Fitting a minibinder to the strand surface of a Phytophthora START domain

A protein surface that mixes nonpolar, polar and charged side chains poses a problem of solvation: a partner must displace water from the nonpolar groups while compensating any polar groups it covers. The site on this START domain-containing protein from Phytophthora was such a surface, with leucines, a methionine and histidines set among arginines, a lysine and partly polar loops.

Target sequence, possibly one domain of the protein: MGPSNDEDWPLPQLLAVGTLEGTLEDVMYGIHTPTAAHVMAKAIVSDDEVVDAQVLQELRGPTIAHPFRFLGLKWLVKSHPPAMGAVVLPRDIVYMEHVGIKSRPDGSKLGHFLIHSVSLSQYPELRRELGLVRARVSSCVLLQQRQGDPSQVDVFMTGRVAAQGRVLDSLALLSTANGLTYF

Starting minibinder, 63 residues: MTRIFTVERDGRPPPVFIFEDQDDAGKDEYLVVQEVYEDDNSFFVKEGGFASEDEAYDYAQSQ

Predicted complex (target, then binder):
């Protein structure tokens, strides 16, 4: 257990546990989006509602030893279908992302996919200018090949999403997880 | 083990991140990622190669 974060507010937190079909590497390949083109291609094939994306800053990228590694700052815009007869404004997020596979001394591997929203003065909310509502997200996904089953990956996911003071429900986090299951 | 957490310092500007990662040899290393301001722009810098989470945390606290 690392140092406690004394900013741990009583916000609704989603927890999900499940499995995905495939190898850990298959799943991590689906998660890995080191460029805007990867993000947009993934959104098209997974029917994810991403309509725009940027890698604002790459701090660490993939290498031969770590082919699925990414650490960097990203921006995404997601559209939403109308709800209860009303137009729902698209949302954007500015966030730090950390993705990769950690190899443990016992030979096992642990996949991780972490995102956490940040506030940067040069990327303010542009609701009036562009009709974008700034959402905030903090999410941690851990993935591990099921012991004794090379066809299934165990998934543990926790996270929070908020937009305009609304906490978006598990559907936003499950939409991210569902994007991982497209073959 | 992979973790992300923030370090708040005296109510100052945005939190500092500590990430667990691995070098090319597979050795654990810890990275401190923090926002810096330069010439009216902000960007994140990465300070790395800490051998333990405690060393990374101590560095983050000193910034």

All structures and binding effects described here were inferred by computation, and none was observed in an experiment.

In the starting model, binder F17, F19 and F44 covered the largely nonpolar part of the site. Binder D21 and E29 formed salt bridges with target R60, as did binder E20 and D28 with target K102. Each candidate was made from, and compared with, the best design so far, called the template.

1. T6I+F44N+Y57I was predicted to weaken binding greatly. In the template, binder F44 lay against target L59, L73, M96, V118 and L120, whereas the other edited positions made little or no contact. The candidate could not be placed reliably on the target. Exchanging a broad nonpolar ring for a small amide was the likeliest cause, although the accompanying edits could have disturbed the fold.

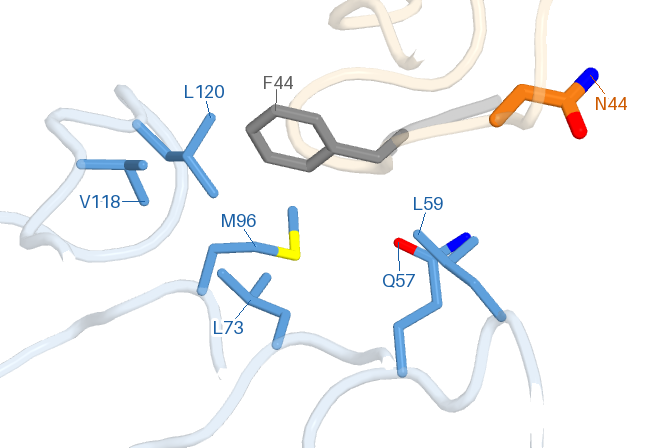
F44N beside target Q57, L59, L73, M96, V118 and L120, with the old side chain gray, the new one orange and target residues blue. These views use one predicted model apiece and draw its polar contacts as dashes; the description keeps to bonds found in a majority of the models.

2. T2F+F5L+D21L+E35W was predicted to bind more weakly. Binder L21 rested on target R60 and H98 but gave up the salt bridge to R60. Binder F2 met target L114 instead of H112, binder W35 reached target L73, M96 and L120, and binder L5 stayed clear. The binder shifted, and its F44 lost target L73 and a backbone hydrogen bond to target Q57. The tryptophan may have competed for surface that the phenylalanine already covered.

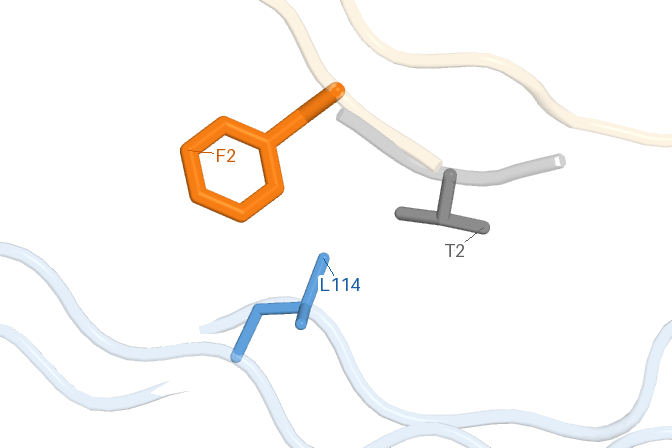
T2F beside target L114, with the old binder laid onto the new pose.

3. Y59W was predicted to strengthen binding, and this candidate became the template. Position 59 lay in the binder's helix, where neither ring made lasting contact with the target. Elsewhere, binder V33 gained packing against target M96, and binder D40 a backbone hydrogen bond to target S121. The larger ring may have adjusted how the helix supported the strands, but no direct contact explained the gain.

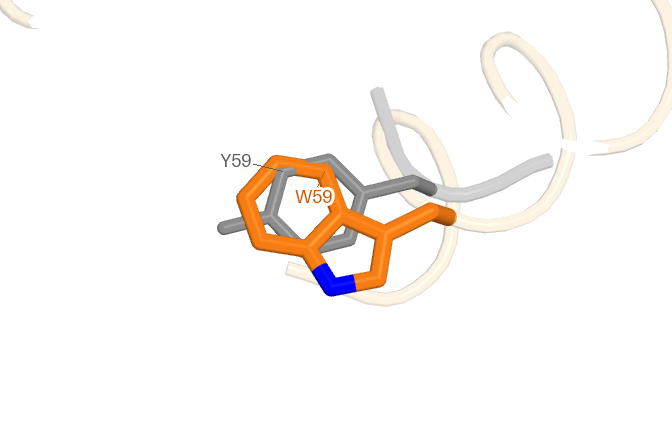
Y59W, with no target residue near enough to be drawn.

4. F17S+V33I+D40Q+F44Y was predicted to bind far more weakly. Binder F17, on strand 2, had covered target M96, H116 and V118, and serine held none of them. Binder I33 kept target L59 but lost M96, while binder Q40 preserved the backbone bond to target S121. Binder Y44 retained the old ring's contacts but brought a hydroxyl into nonpolar surroundings. Both the missing ring and the cost of desolvating that hydroxyl could have contributed.

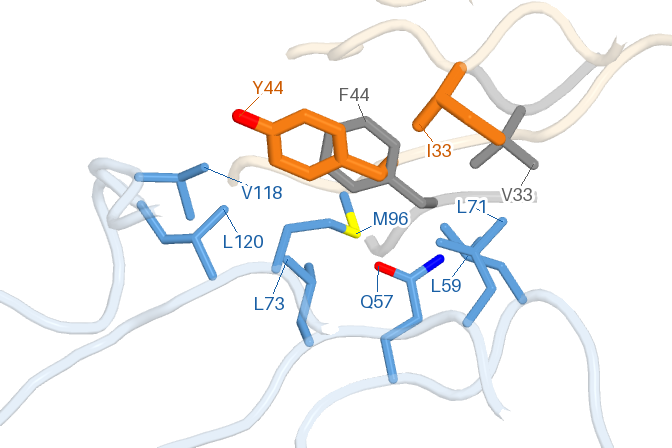
F44Y+V33I among target Q57, L59, L71, L73, M96, V118 and L120.

5. T2A was predicted to leave binding about the same, and the template was kept. The threonine on binder strand 1 had leaned on target L114, which alanine only grazed, and binder S42 lost a backbone hydrogen bond to target S121. Neither interaction appeared to contribute much.

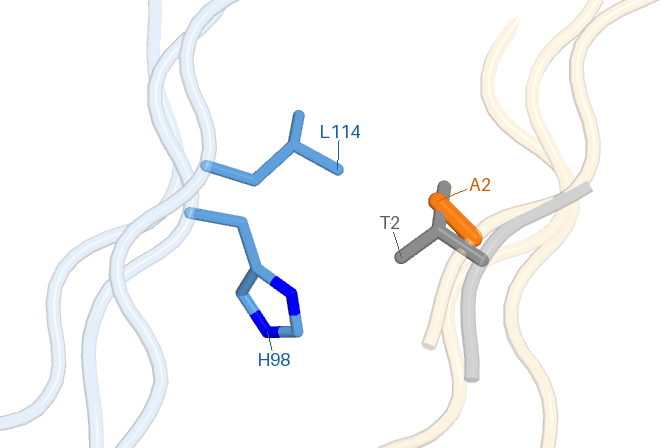
T2A near target H98 and L114.

6. For M1T+Q22S+D23Q+D28Y, the prediction was much weaker binding. Binder Q22 had lain against target K102 and hydrogen-bonded to the backbone of target S103, while binder D28 paired with that lysine. The backbone at binder positions 22 and 23 had bonded to target H66, and binder M1 had touched target H112. No dependable bound arrangement emerged. Shortening the glutamine and removing acidic groups plausibly undid this polar attachment, though no edit was isolated.

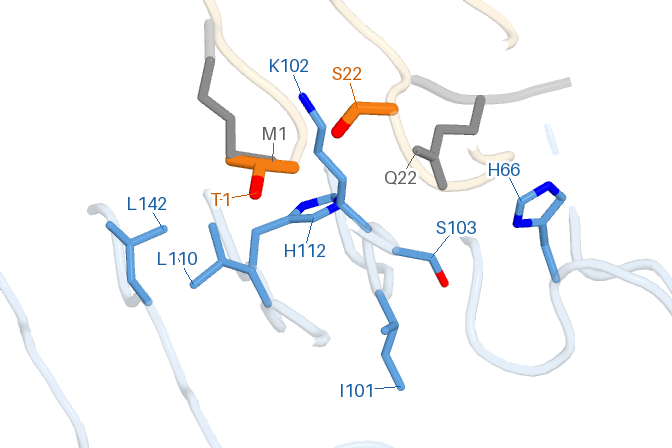
Q22S+M1T laid onto the template's pose, near target H66, K102, S103 and H112.

7. D40P alone was predicted to weaken binding sharply. In the binder loop before strand 4, D40 had made a backbone hydrogen bond to target S121, whereas proline merely brushed target Q122. Binder S42 also lost its backbone bond to that serine, and binder F17 and V33 lost some packing, although binder F43 gained contacts. Proline lacks an amide hydrogen and restricts backbone rotation, so it probably forced the loop out of a suitable shape.

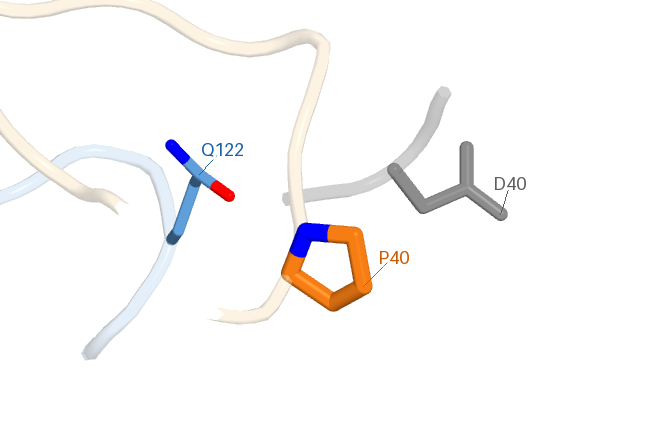
D40P beside target Q122, with the old binder laid onto the new pose.

8. F17E+D40L+S42M+F44I was predicted to bind much more weakly. The edits put a charge in place of the ring covering target M96, H116 and V118, and shrank the side chain facing target L73 and L120. They also removed the hydroxyl of binder S42, which had hydrogen-bonded with target S121 and Q122. Modelling gave no trustworthy complex, perhaps because nonpolar cover and polar pairing suffered together.

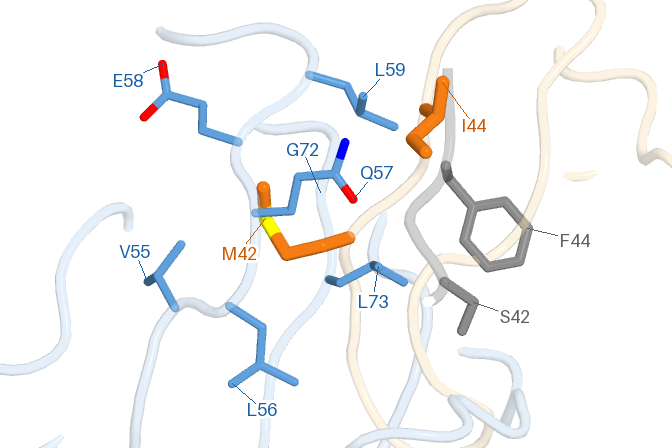
S42M+F44I laid onto the template's pose, near target V55, Q57, L59 and L73.

9. P14L+D40G+N41K+K46L was predicted to bind more tightly, and all four edits were carried forward. Binder K46, on strand 4, had bonded to the backbone of target L59 but held a positive charge near target R60. Leucine packed against that arginine instead, so relief of repulsion was a reasonable, though unisolated, explanation. Binder L14 made no lasting contact, and binder G40 and K41 only skimmed the target. Binder D21 gained a hydrogen bond to target H98, while binder Q22 lost its backbone bonds and D28 its salt bridge.

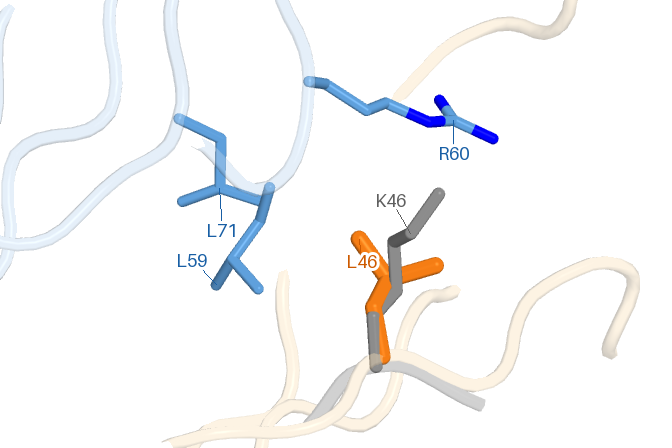
K46L beside target L59, R60 and L71.

10. F19D+Q22N+E35P+Y37S was predicted to weaken binding severely. Binder F19 had sat on target L71, M96 and H98, a patch where a carboxylate would be costly to bury. Asparagine shortened the side chain that reached target S103, and proline risked distorting binder strand 3, while binder Y37 had scarcely met the target. The candidate found no convincing placement, and these possible causes could not be separated.

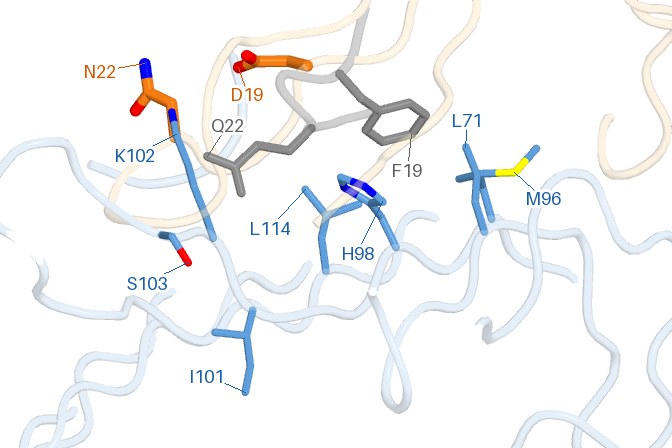
Q22N+F19D laid onto the template's pose, near target L71, M96, H98, K102 and S103.

11. With L31R+E35D+S42L+F44M, the binder was predicted to bind far more weakly. Binder L31 had packed against target R60, and arginine set a like charge there. Binder M44 kept target L59 and M96 but lost L73, V118 and L120. Binder D35 traded target L120 for a hydrogen bond to target Q122, against which binder L42 packed without the former backbone bond. Repulsion and thinner nonpolar cover probably outweighed the new contacts.

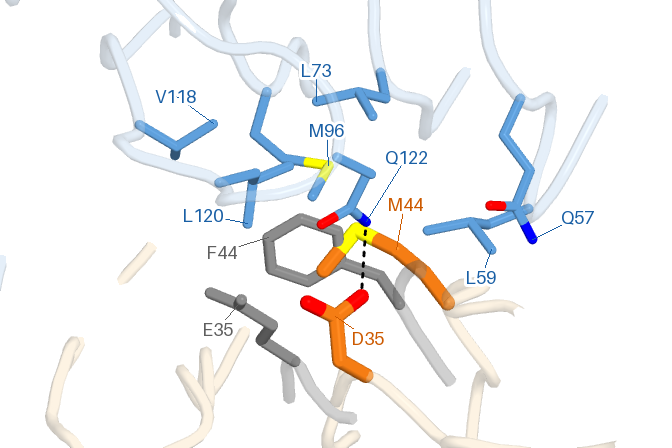
F44M+E35D among target Q57, L59, L73, M96, V118, L120 and Q122.

12. T2M was predicted to make no appreciable difference to binding and was not retained. Methionine reached target H116 as well as L114, but the hydrogen bond between the backbones of binder T2 and target S4 disappeared. Either the changes offset each other or this position mattered little.

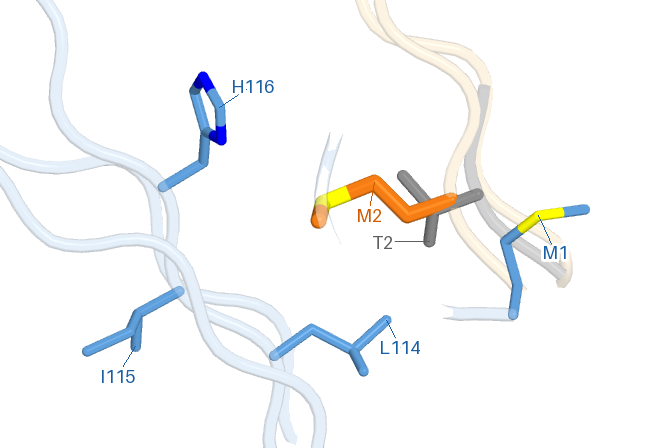
T2M near target M1, L114, I115 and H116.

13. T2A+P15L+V45T was predicted to strengthen binding and became the template. On binder strand 2, P15 had made no lasting contact, whereas leucine reached target V118, which binder F44 relinquished. Binder T45 stayed off the target, and binder A2 lost the bond to target S4 and most contact with L114. Binder G40 gained a backbone bond to target S121. Since T2A had been neutral on an earlier template, the new nonpolar contact was a plausible cause, though an indirect effect of V45T remained possible.

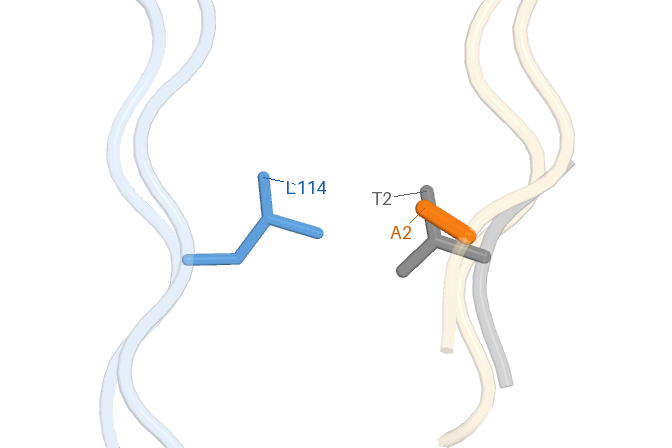
T2A beside target L114.

14. L31R+K41T+F43M+F44I was predicted to weaken binding greatly. Binder R31 again brought positive charge close to target R60, which lost its salt bridge with binder E29. Binder I44 kept the phenylalanine's partners, but binder F17 lost target H116 and V118. Binder T41 let go of target Q122, which binder M43 hardly reached. The charge conflict offered one explanation, and isoleucine may also have fitted the same neighbours less well than a flat ring.

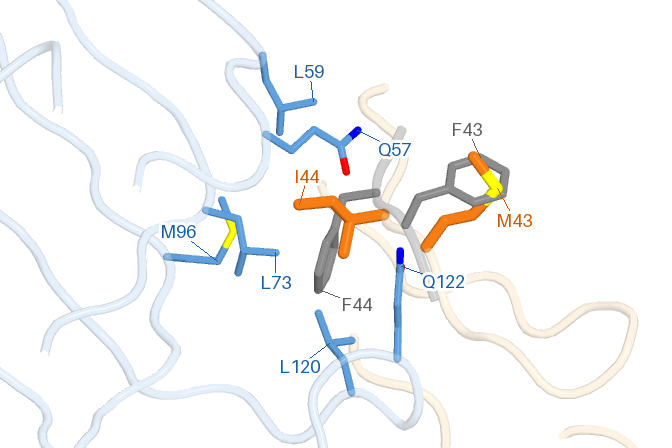
F44I+F43M among target Q57, L59, L73, M96, L120 and Q122.

15. M1L+I4V+L31F+E35D was predicted to bind much more weakly. Binder V4 still met target H116, binder F31 still lay on target R60, and binder position 35 remained marginal. Binder L1 lost the methionine's contact with target C140, binder D24 its salt bridge with target R69, and binder L46 its packing on target L59. The bulkier ring may have crowded its neighbours, but the contacts did not clearly explain so large a decline.

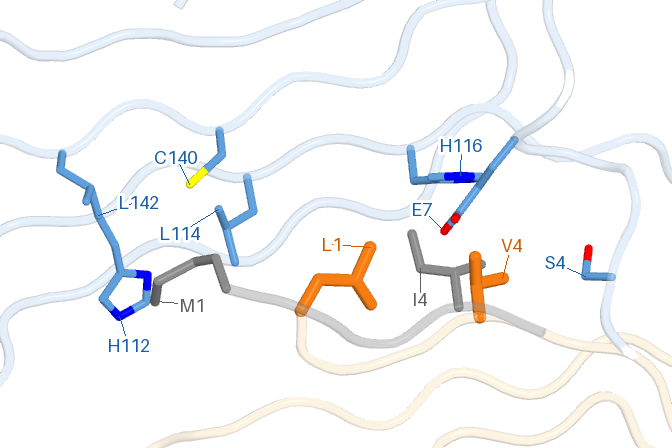
I4V+M1L near target H112, L114, H116 and C140.

16. Y37H was predicted to leave binding essentially unchanged, so the template stood. On binder strand 3, tyrosine and histidine alike only grazed target S121, suggesting that there was little interaction to lose.

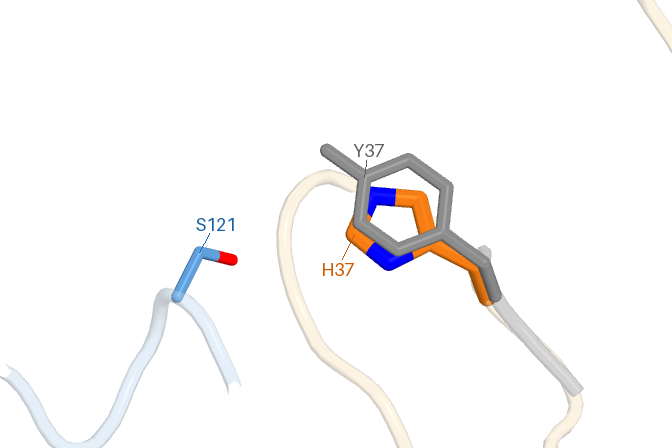
Y37H beside target S121.

The best design overall was candidate 13, which carried T2A+P14L+P15L+D40G+N41K+V45T+K46L+Y59W. Its interface was modelled with confidence, and it was predicted to bind far more tightly than the starting design.

Final sequence: MARIFTVERDGRPLLVFIFEDQDDAGKDEYLVVQEVYEDGKSFFTLEGGFASEDEAYDWAQSQ

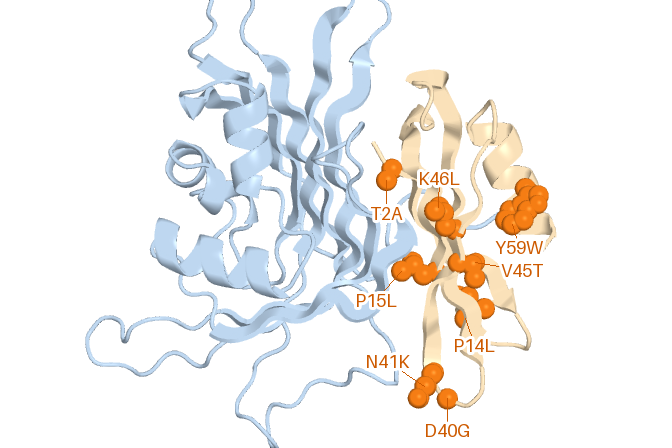
The whole final complex, with the target pale blue, the binder pale orange and side chains that differ from the start as orange spheres.

The predictions favored an aromatic, nonpolar centre: binder F17 on target M96, H116 and V118, binder F19 on target L71, M96 and H98, and binder F44 on target L59, L73, M96 and L120. Aliphatic side chains at binder positions 4, 15 and 33 extended this cover. Every candidate that replaced one of those rings was predicted to bind far more weakly, although each carried other edits too.

Around target R60, the models favored acids at binder positions 21 and 29 and leucines at 31 and 46, matching both the charged tip and the hydrocarbon stem of arginine. Near target K102 and S103, the best design retained an acid at binder position 20 and glutamine at 22. Away from the interface, tryptophan was preferred to tyrosine at binder position 59, while position 2 accepted alanine or methionine and position 37 accepted histidine.

The predictions argued against positive charge beside target R60, against smaller or more polar substitutes for the three phenylalanines, and most directly against proline at binder position 40, where the favored backbone formed a hydrogen bond to target S121.